# Design review: a nanobody against a Clostridium perfringens RepL domain protein

The starting design was a 126-residue nanobody (VHH) set against the helices and strands of a plasmid replication protein RepL domain-containing protein from Clostridium perfringens.

Target sequence, possibly one domain of the protein: MDKNIKLSREELHVINRNIKSVQMKFRAISVFEFIKCEIIKNNGILKMTIKDINDLYKDKYYKFSYSVMRRIIDELIKLNLIKVIICENKRAFCLGKYN

Starting nanobody: EVQLVESGGGLVQPGGSLRLSCAASGFTFSIYHMSWVRQAPGKGLEWIGRIYDDDYADYNPSLKSLVTISRDNSKNTLYLQMNSLRAEDTATYYCARDGLDVTTSSPGNYDGMDYWGQGTTVTVSS

Modelled complex:
């Protein structure tokens, strides 16, 4: 990676305020930093399923079960850190309102 | 214009198997999560499971060993395979489309299901 991607103070505050489990907090931060990097690398629109994201995440960090990764990503969507958009009749991800 | 039409219901003996189909039209099927729900006579709704746009399925824990949900996006069709059927599985079975804003739901959260089929009736009896 040619670029270090860090969460902003506001992004970290949203996670810390809204996710109570220490384990889930850590997972949300790690997964969001990864997805943010992938979104930026792909010019703002990440055309991947949650399965694809999980498969890529394992190459750098840890392989979660699909259900755990889906729960983490769903929390990020609920918190408006990432957003689902429709691209070419498929779901895709972009950065949410804190960017 | 959104339509969901279930089929494949009928009379089956205890221990038997049945595959239900749900034909979808009037929308881009491949981007929606889809659910199966059933209602036994005189009872409330019971969520069976949900299949996501990427073919992964979550199930009601009490039914997980009995059912398999699948989809074929090329045919705009959702399936429910049921095995080892019992008398208590007698019900009307509905397919439902989850709204695009629904990211996660728990069993019994029907507010996120924006379109429903007419249902198909399964009767398990000797």
């Amino acid at each position: 990676m040619d670029k270090n991607i860090k969460l902003s103070r506001e992004e970290l505050h949203v996670i810390n305020r809204n996710i109570k489990s220490v384990q889930m907090k850590f997972r949300a931060i790690s997964v969001f930093e990864f997805i943010k990097c992938e979104i930026i690398k792909n010019n703002g629109i990440l055309k991947m399923t949650i399965k694809d994201i999980n498969d890529l995440y394992k190459d750098k960090y840890y392989k979660f079960s699909y259900s755990v990764m889906r729960r983490i990503i769903d929390e990020l969507i609920k918190l408006n850190l990432i957003k689902v958009i429709i691209c070419e009749n498929k779901r895709a991800f972009c950065l949410g309102k804190y960017n | 214009e959104v339509q969901l039409v279930e089929s494949g219901g009928g009379l089956v003996q205890p221990g038997g198997s049945l595959r239900l189909s749900c034909a979808a039209s009037g929308f881009t099927f491949s981007i929606y999560h889809m659910s199966w729900v059933r209602q036994a006579p005189g009872k409330g709704l019971e969520w069976i499971g949900r299949i996501y746009d990427d073919d992964y399925a979550d199930y009601n824990p009490s039914l997980k060993s009995l059912v398999t949900i699948s989809r074929d996006n090329s045919k705009n069709t959702l399936y429910l395979q049921m095995n080892s059927l019992r008398a208590e599985d007698t019900a009307t079975y509905y397919c439902a489309r989850d709204g695009l804003d629904v990211t996660t739901s728990s069993p019994g959260n029907y507010d996120g299901m924006d379109y429903w089929g007419q249902g198909t009736t399964v009767t398990v009896s000797s």

Numbering runs sequentially along each chain and follows no antibody scheme. The structures and binding effects described here, however plausible, were computed rather than measured.

In CDR1, T28 and S30 met target N89, while I31 lay against target I86, N89 and K90, and H33 against target R91. In CDR2, Y52 and Y56 rested on target Y66, and D53 and D54 both formed salt bridges with target R70. CDR3 reached target D74 through T103 and T104. Each candidate was made from the running best, initially this design, and compared with it.

## CDR1 and CDR2 around target Y66, R70 and N89

The first candidate was D53W+T104N. Binder D53 had paired with target R70 and leaned on R91, and binder T104 had hydrogen-bonded to target D74. Predicted binding was weaker. The variant could not be placed reliably, so its contacts were unknown; losing a charge pair, adding a bulky ring or disturbing the hydrogen bond could each have contributed.

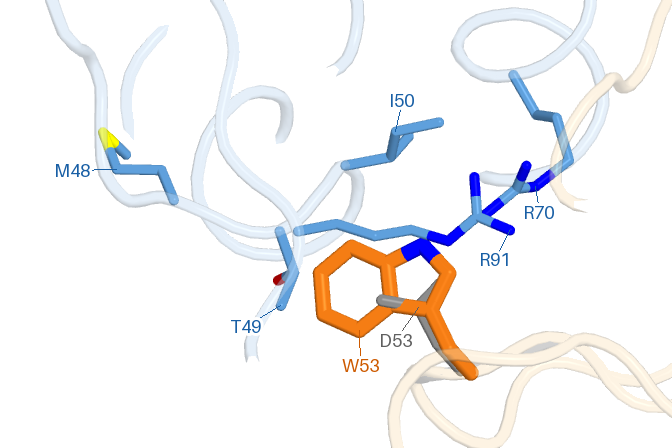
D53W overlaid on the earlier pose near target R70 and R91, with the old side chain gray, the new one orange and target residues blue. Throughout, dashed lines are the polar contacts of just the one model drawn; some don't hold up in repeat predictions, and the text doesn't count them.

I31Y+H33D replaced the isoleucine lying on target I86, N89 and K90 and the histidine beside target R91. It ranked lower and gave no dependable pose. An acid near an arginine looks attractive, but any benefit may have been outweighed by a tyrosine too large for the isoleucine's place.

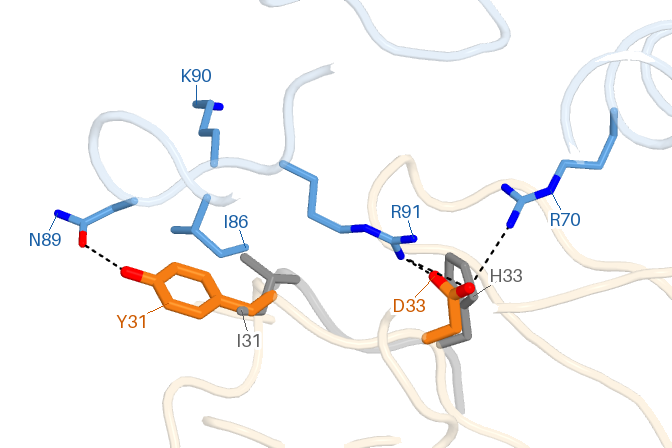
I31Y+H33D beside target I86, N89, K90 and R91.

T28H+S30Y changed two small polar residues, the first touching target N89 and the second hydrogen-bonding to its backbone. Predicted affinity fell, and the binding position became uncertain. Two rings may have been unable to approach this target loop as closely.

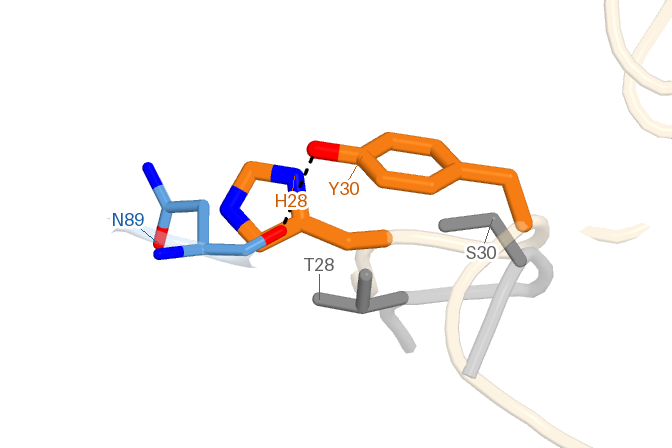
T28H+S30Y next to target N89.

The single swap Y52N removed a ring that lay against target Y66 and R70. The result was a predicted loss, with no trustworthy placement. Asparagine probably offered too little surface to cover an aromatic ring and a long arginine side chain.

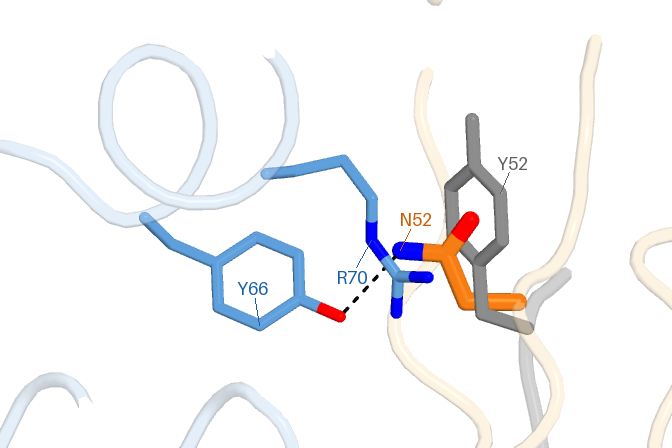
Y52N with target Y66 and R70.

In H33S+T103Y, the histidine against target R91 shrank and the threonine against target D74 grew. This candidate ranked lower. Without a reliable structure, lost contact at one site could not be told apart from crowding at the other.

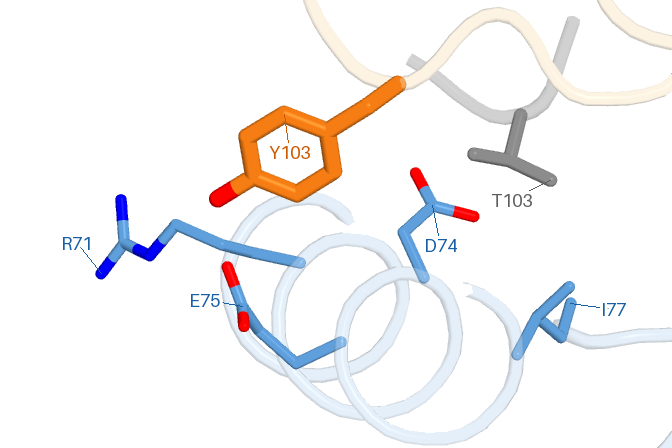
T103Y near target R71, D74, E75 and I77.

Next came D54N+L100Y. Binder D54 had touched target T49, hydrogen-bonded to Y66 and paired with R70, whereas binder L100 only grazed target R91. Predicted binding weakened, and no clear pose emerged. Asparagine keeps aspartate's shape without its charge, so the salt bridge was a plausible casualty, although the added tyrosine could also have mattered.

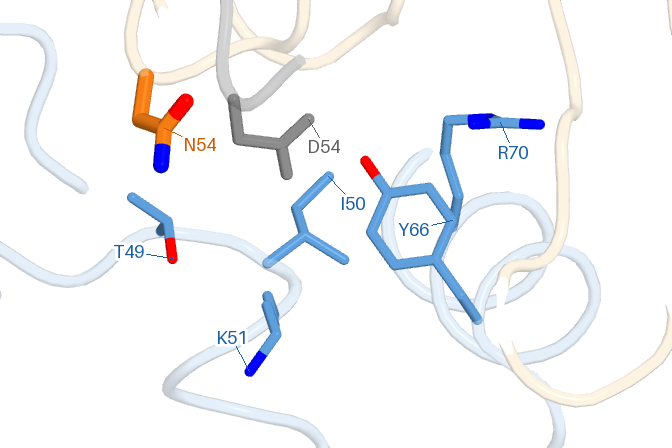
D54N among target T49, K51, Y66 and R70.

Y56D put an acid in place of the other tyrosine resting on target Y66. Predicted affinity fell. The complex was too uncertain to inspect, but together with Y52N the result suggested that target Y66 favored broad packing partners over short polar ones.

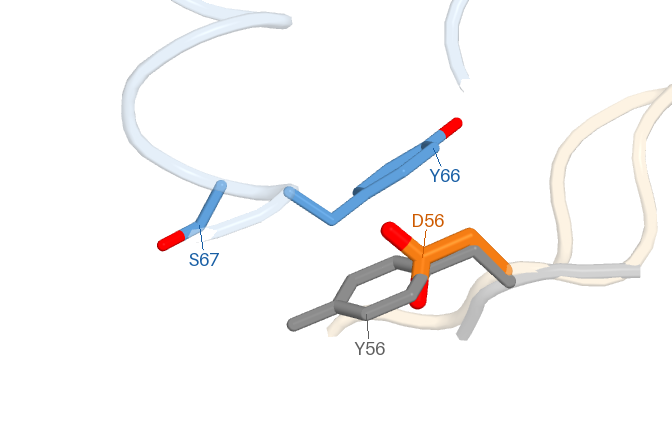
Y56D overlaid on the earlier pose beside target Y66 and S67.

## The base of CDR3 and the target helices

D98E+G99K altered two residues at the start of CDR3, neither in steady contact with the target. Predicted binding was far stronger, and this became the running best. The new side chains made no steady contact either, but binder V102 now packed against target I77 and V84, and binder T104 gained a hydrogen bond to target R70. The pair probably acted indirectly, by reshaping or stiffening the loop, and neither swap could be credited alone.

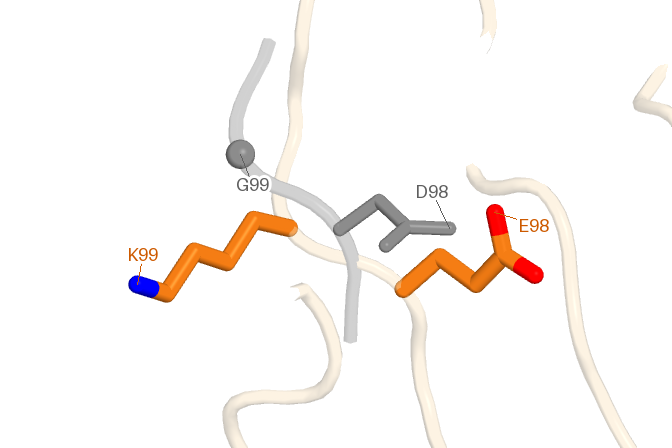
D98E+G99K, with no target residue near enough to be drawn.

D54E+T103P followed. In the new running best, D54 held target T49, Y66, R70 and the K51 backbone, while binder T103 touched target D74, I77 and K78. The candidate ranked lower. E54 kept its partners and added target I50, and binder L100 reached target I86, but P103 lost target I77 and CDR1 let go of target N89. The longer acid or the rigid proline may have shifted the whole nanobody.

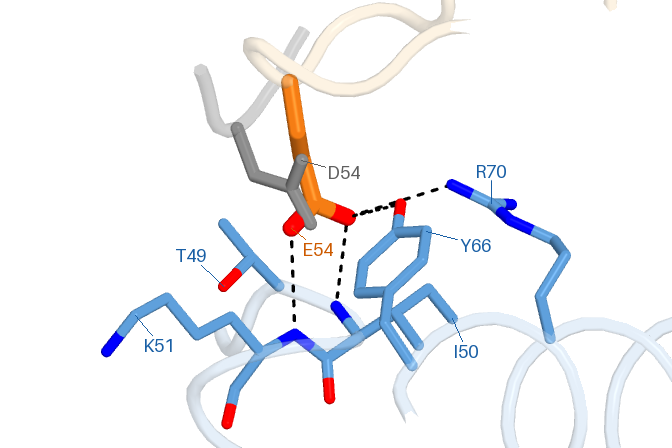
D54E with target T49, I50, K51, Y66 and R70.

D101E+T103V lengthened an acid whose backbone hydrogen-bonded to target R91 and replaced the threonine on target D74, I77 and K78. Predicted affinity rose, and both swaps were carried forward. E101 kept the backbone bond, and V103 lay against target D74 and I77. No added contact explained the gain, though trading a hydroxyl for a methyl may have suited the nonpolar target I77.

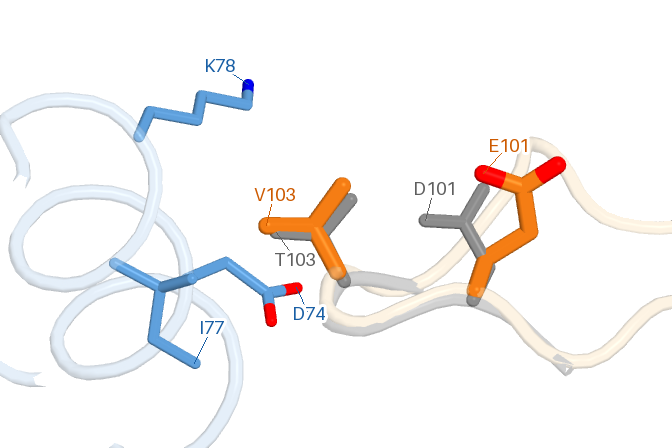
D101E+T103V with target D74, I77 and K78.

V103T+Y110V returned threonine to the site on target D74 and I77 and changed a tyrosine with no steady target contact. The modelled interface deteriorated. T103 only brushed target D74, binder E101 lost its bond to target R91, and binder T104 left target R70, although binder D53 regained its salt bridge there. This fitted a preference for valine at 103, but Y110V might also have unsettled the loop.

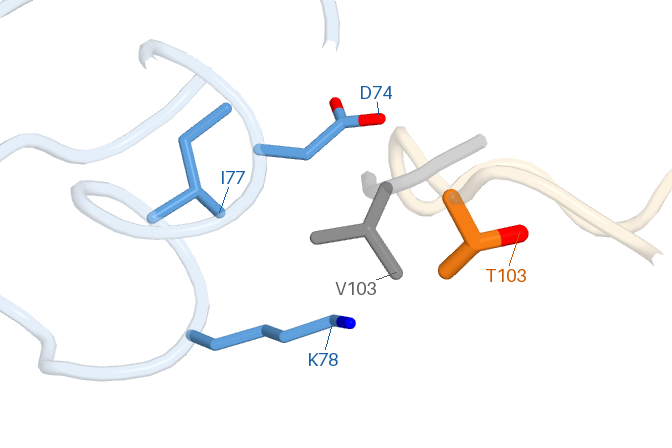
V103T facing target D74, I77 and K78.

D54E+Y56L changed the acid held among target T49, K51, Y66 and R70, along with a tyrosine on target Y66. A large predicted loss followed, leaving no credible pose. Both positions had already appeared in lower-ranked candidates, and changing them together may have removed too much of the fit around target Y66.

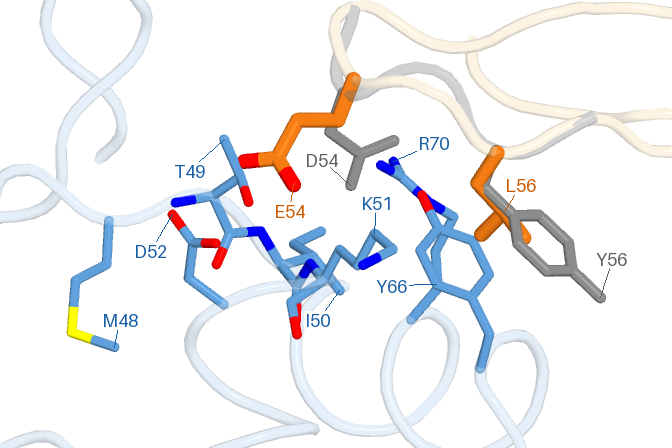
D54E+Y56L overlaid on the earlier pose near target T49, K51, Y66 and R70.

## The target strands and their neighboring helices

V102W enlarged the binder valine that touched target I77 and V84. It ranked higher and became the running best. The tryptophan gave up target I77 and lay across V84, I86 and R91. As the only swap, it accounted for the predicted gain, probably because its broad ring covered both the nonpolar strand residues and the arginine side chain.

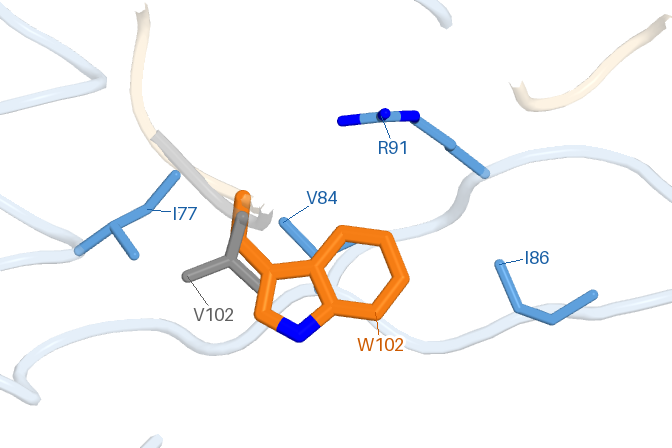
V102W among target I77, V84, I86 and R91.

Y52E exchanged the tyrosine on target Y66 and R70 for an acid. Predicted binding was far weaker, and the nanobody had no well-defined position. Glutamate could in principle have paired with the arginine, but as with Y52N, the ring's packing seemed to matter more than a possible polar contact.

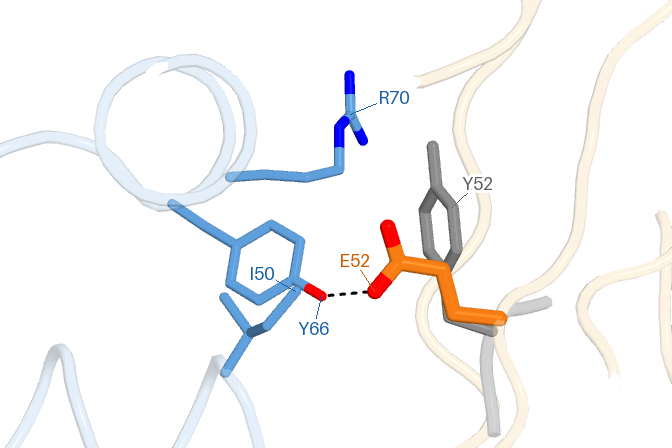
Y52E near target I50, Y66 and R70.

W102V+V103P replaced the tryptophan on target V84, I86 and R91 and the valine that now touched target D74, I77 and K78. Predicted affinity fell sharply. V102 reached only target I77, and P103 only target D74. The backbone hydrogen bonds from binder E101 to target R91 and from binder T104 to target D74 disappeared, as did T104's packing on target R70. Proline's restricted backbone may have compounded the loss of the large ring.

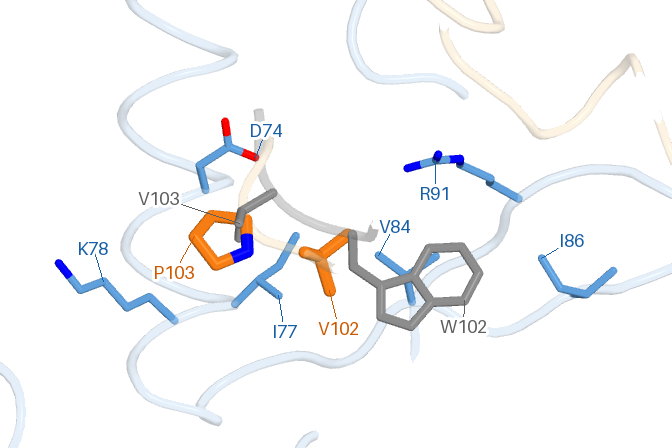
W102V+V103P with target D74, I77, V84, I86 and R91.

## The surface around target R70 and R91

H33Y+L100W enlarged two marginal residues: the histidine by now only skimmed target R70 and R91, and the leucine only R91. The candidate ranked lower. Y33 hydrogen-bonded to both arginines and W100 settled on target I86 and R91, but binder W102 lost those same two partners. The tryptophans apparently competed for one surface, so new contacts came at the expense of existing ones.

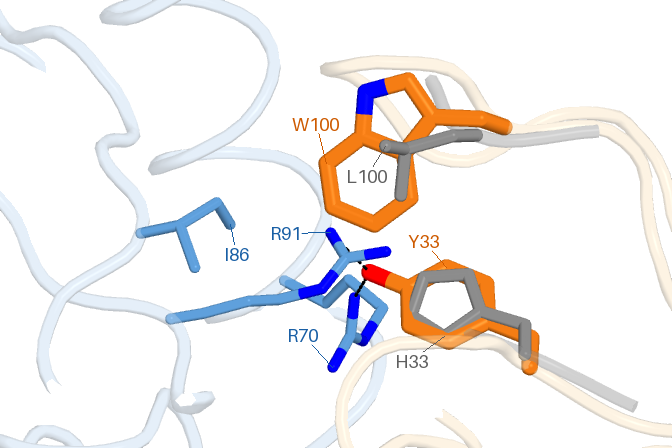
H33Y+L100W beside target R70, I86 and R91.

S30G+D54K changed the serine bonded to the target N89 backbone and the acid bonded to target K51, Y66 and R70. The predicted loss was large, with no pose reliable enough to interpret. Lysine near target K51 and R70 probably turned attraction into repulsion, while glycine removed a hydrogen-bonding side chain.

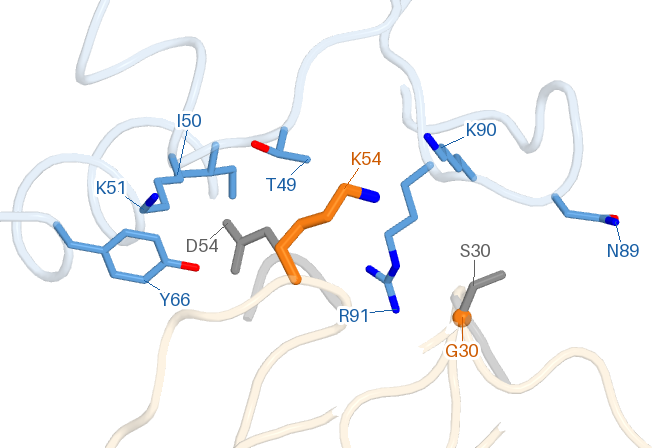
S30G+D54K overlaid on the earlier pose with target K51, Y66, R70 and N89.

I31Q+D53Q placed glutamines where the isoleucine had touched target I86, K90 and R91 and the aspartate had leaned on target R91. It ranked far lower and could not be placed with confidence. A flexible polar side chain may have been a poor substitute for isoleucine's packing, though the effect of D53Q was not separated.

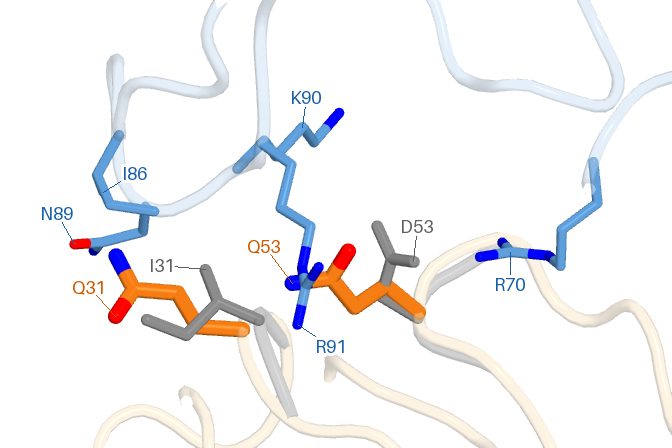
I31Q+D53Q overlaid on the earlier pose near target R70, I86, K90 and R91.

## The interface as a whole

The best design overall was the V102W candidate, which carried D98E+G99K+D101E+V102W+T103V relative to the start. It ranked far higher than the starting design, and its interface was predicted with confidence.

Final nanobody: EVQLVESGGGLVQPGGSLRLSCAASGFTFSIYHMSWVRQAPGKGLEWIGRIYDDDYADYNPSLKSLVTISRDNSKNTLYLQMNSLRAEDTATYYCAREKLEWVTSSPGNYDGMDYWGQGTTVTVSS

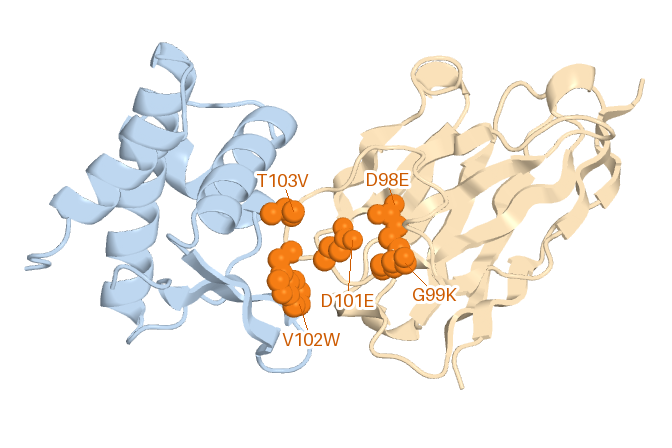
The final complex, with the target pale blue, the binder pale orange and side chains that differ from the start as orange spheres.

In CDR3, the predictions favored a large aromatic at 102 over target V84, I86 and R91, a small nonpolar residue at 103 against target I77, and a hydrogen-bonding threonine at 104 beside target D74 and R70. The backbone of binder E101 bonded to target R91, and the E98 and K99 pair seemed to support the loop without steadily touching the target.

Elsewhere they favored the original chemistry: tyrosines at binder 52 and 56 around target Y66, a short acid at 54 facing target R70, and aspartate at 53 beside target R91. CDR1 kept small polar residues at 28 and 30 by target N89, and isoleucine at 31 on target I86. Only positions 52, 56 and 102 were tested singly, so the other preferences were less certain.

The predictions argued against trading either tyrosine at 52 or 56 for a smaller or acidic residue. They also disfavored candidates that lengthened, neutralized or reversed the acid at 54, put proline at 103, or added bulk at 33 and 100 beside the surface that binder W102 already covered.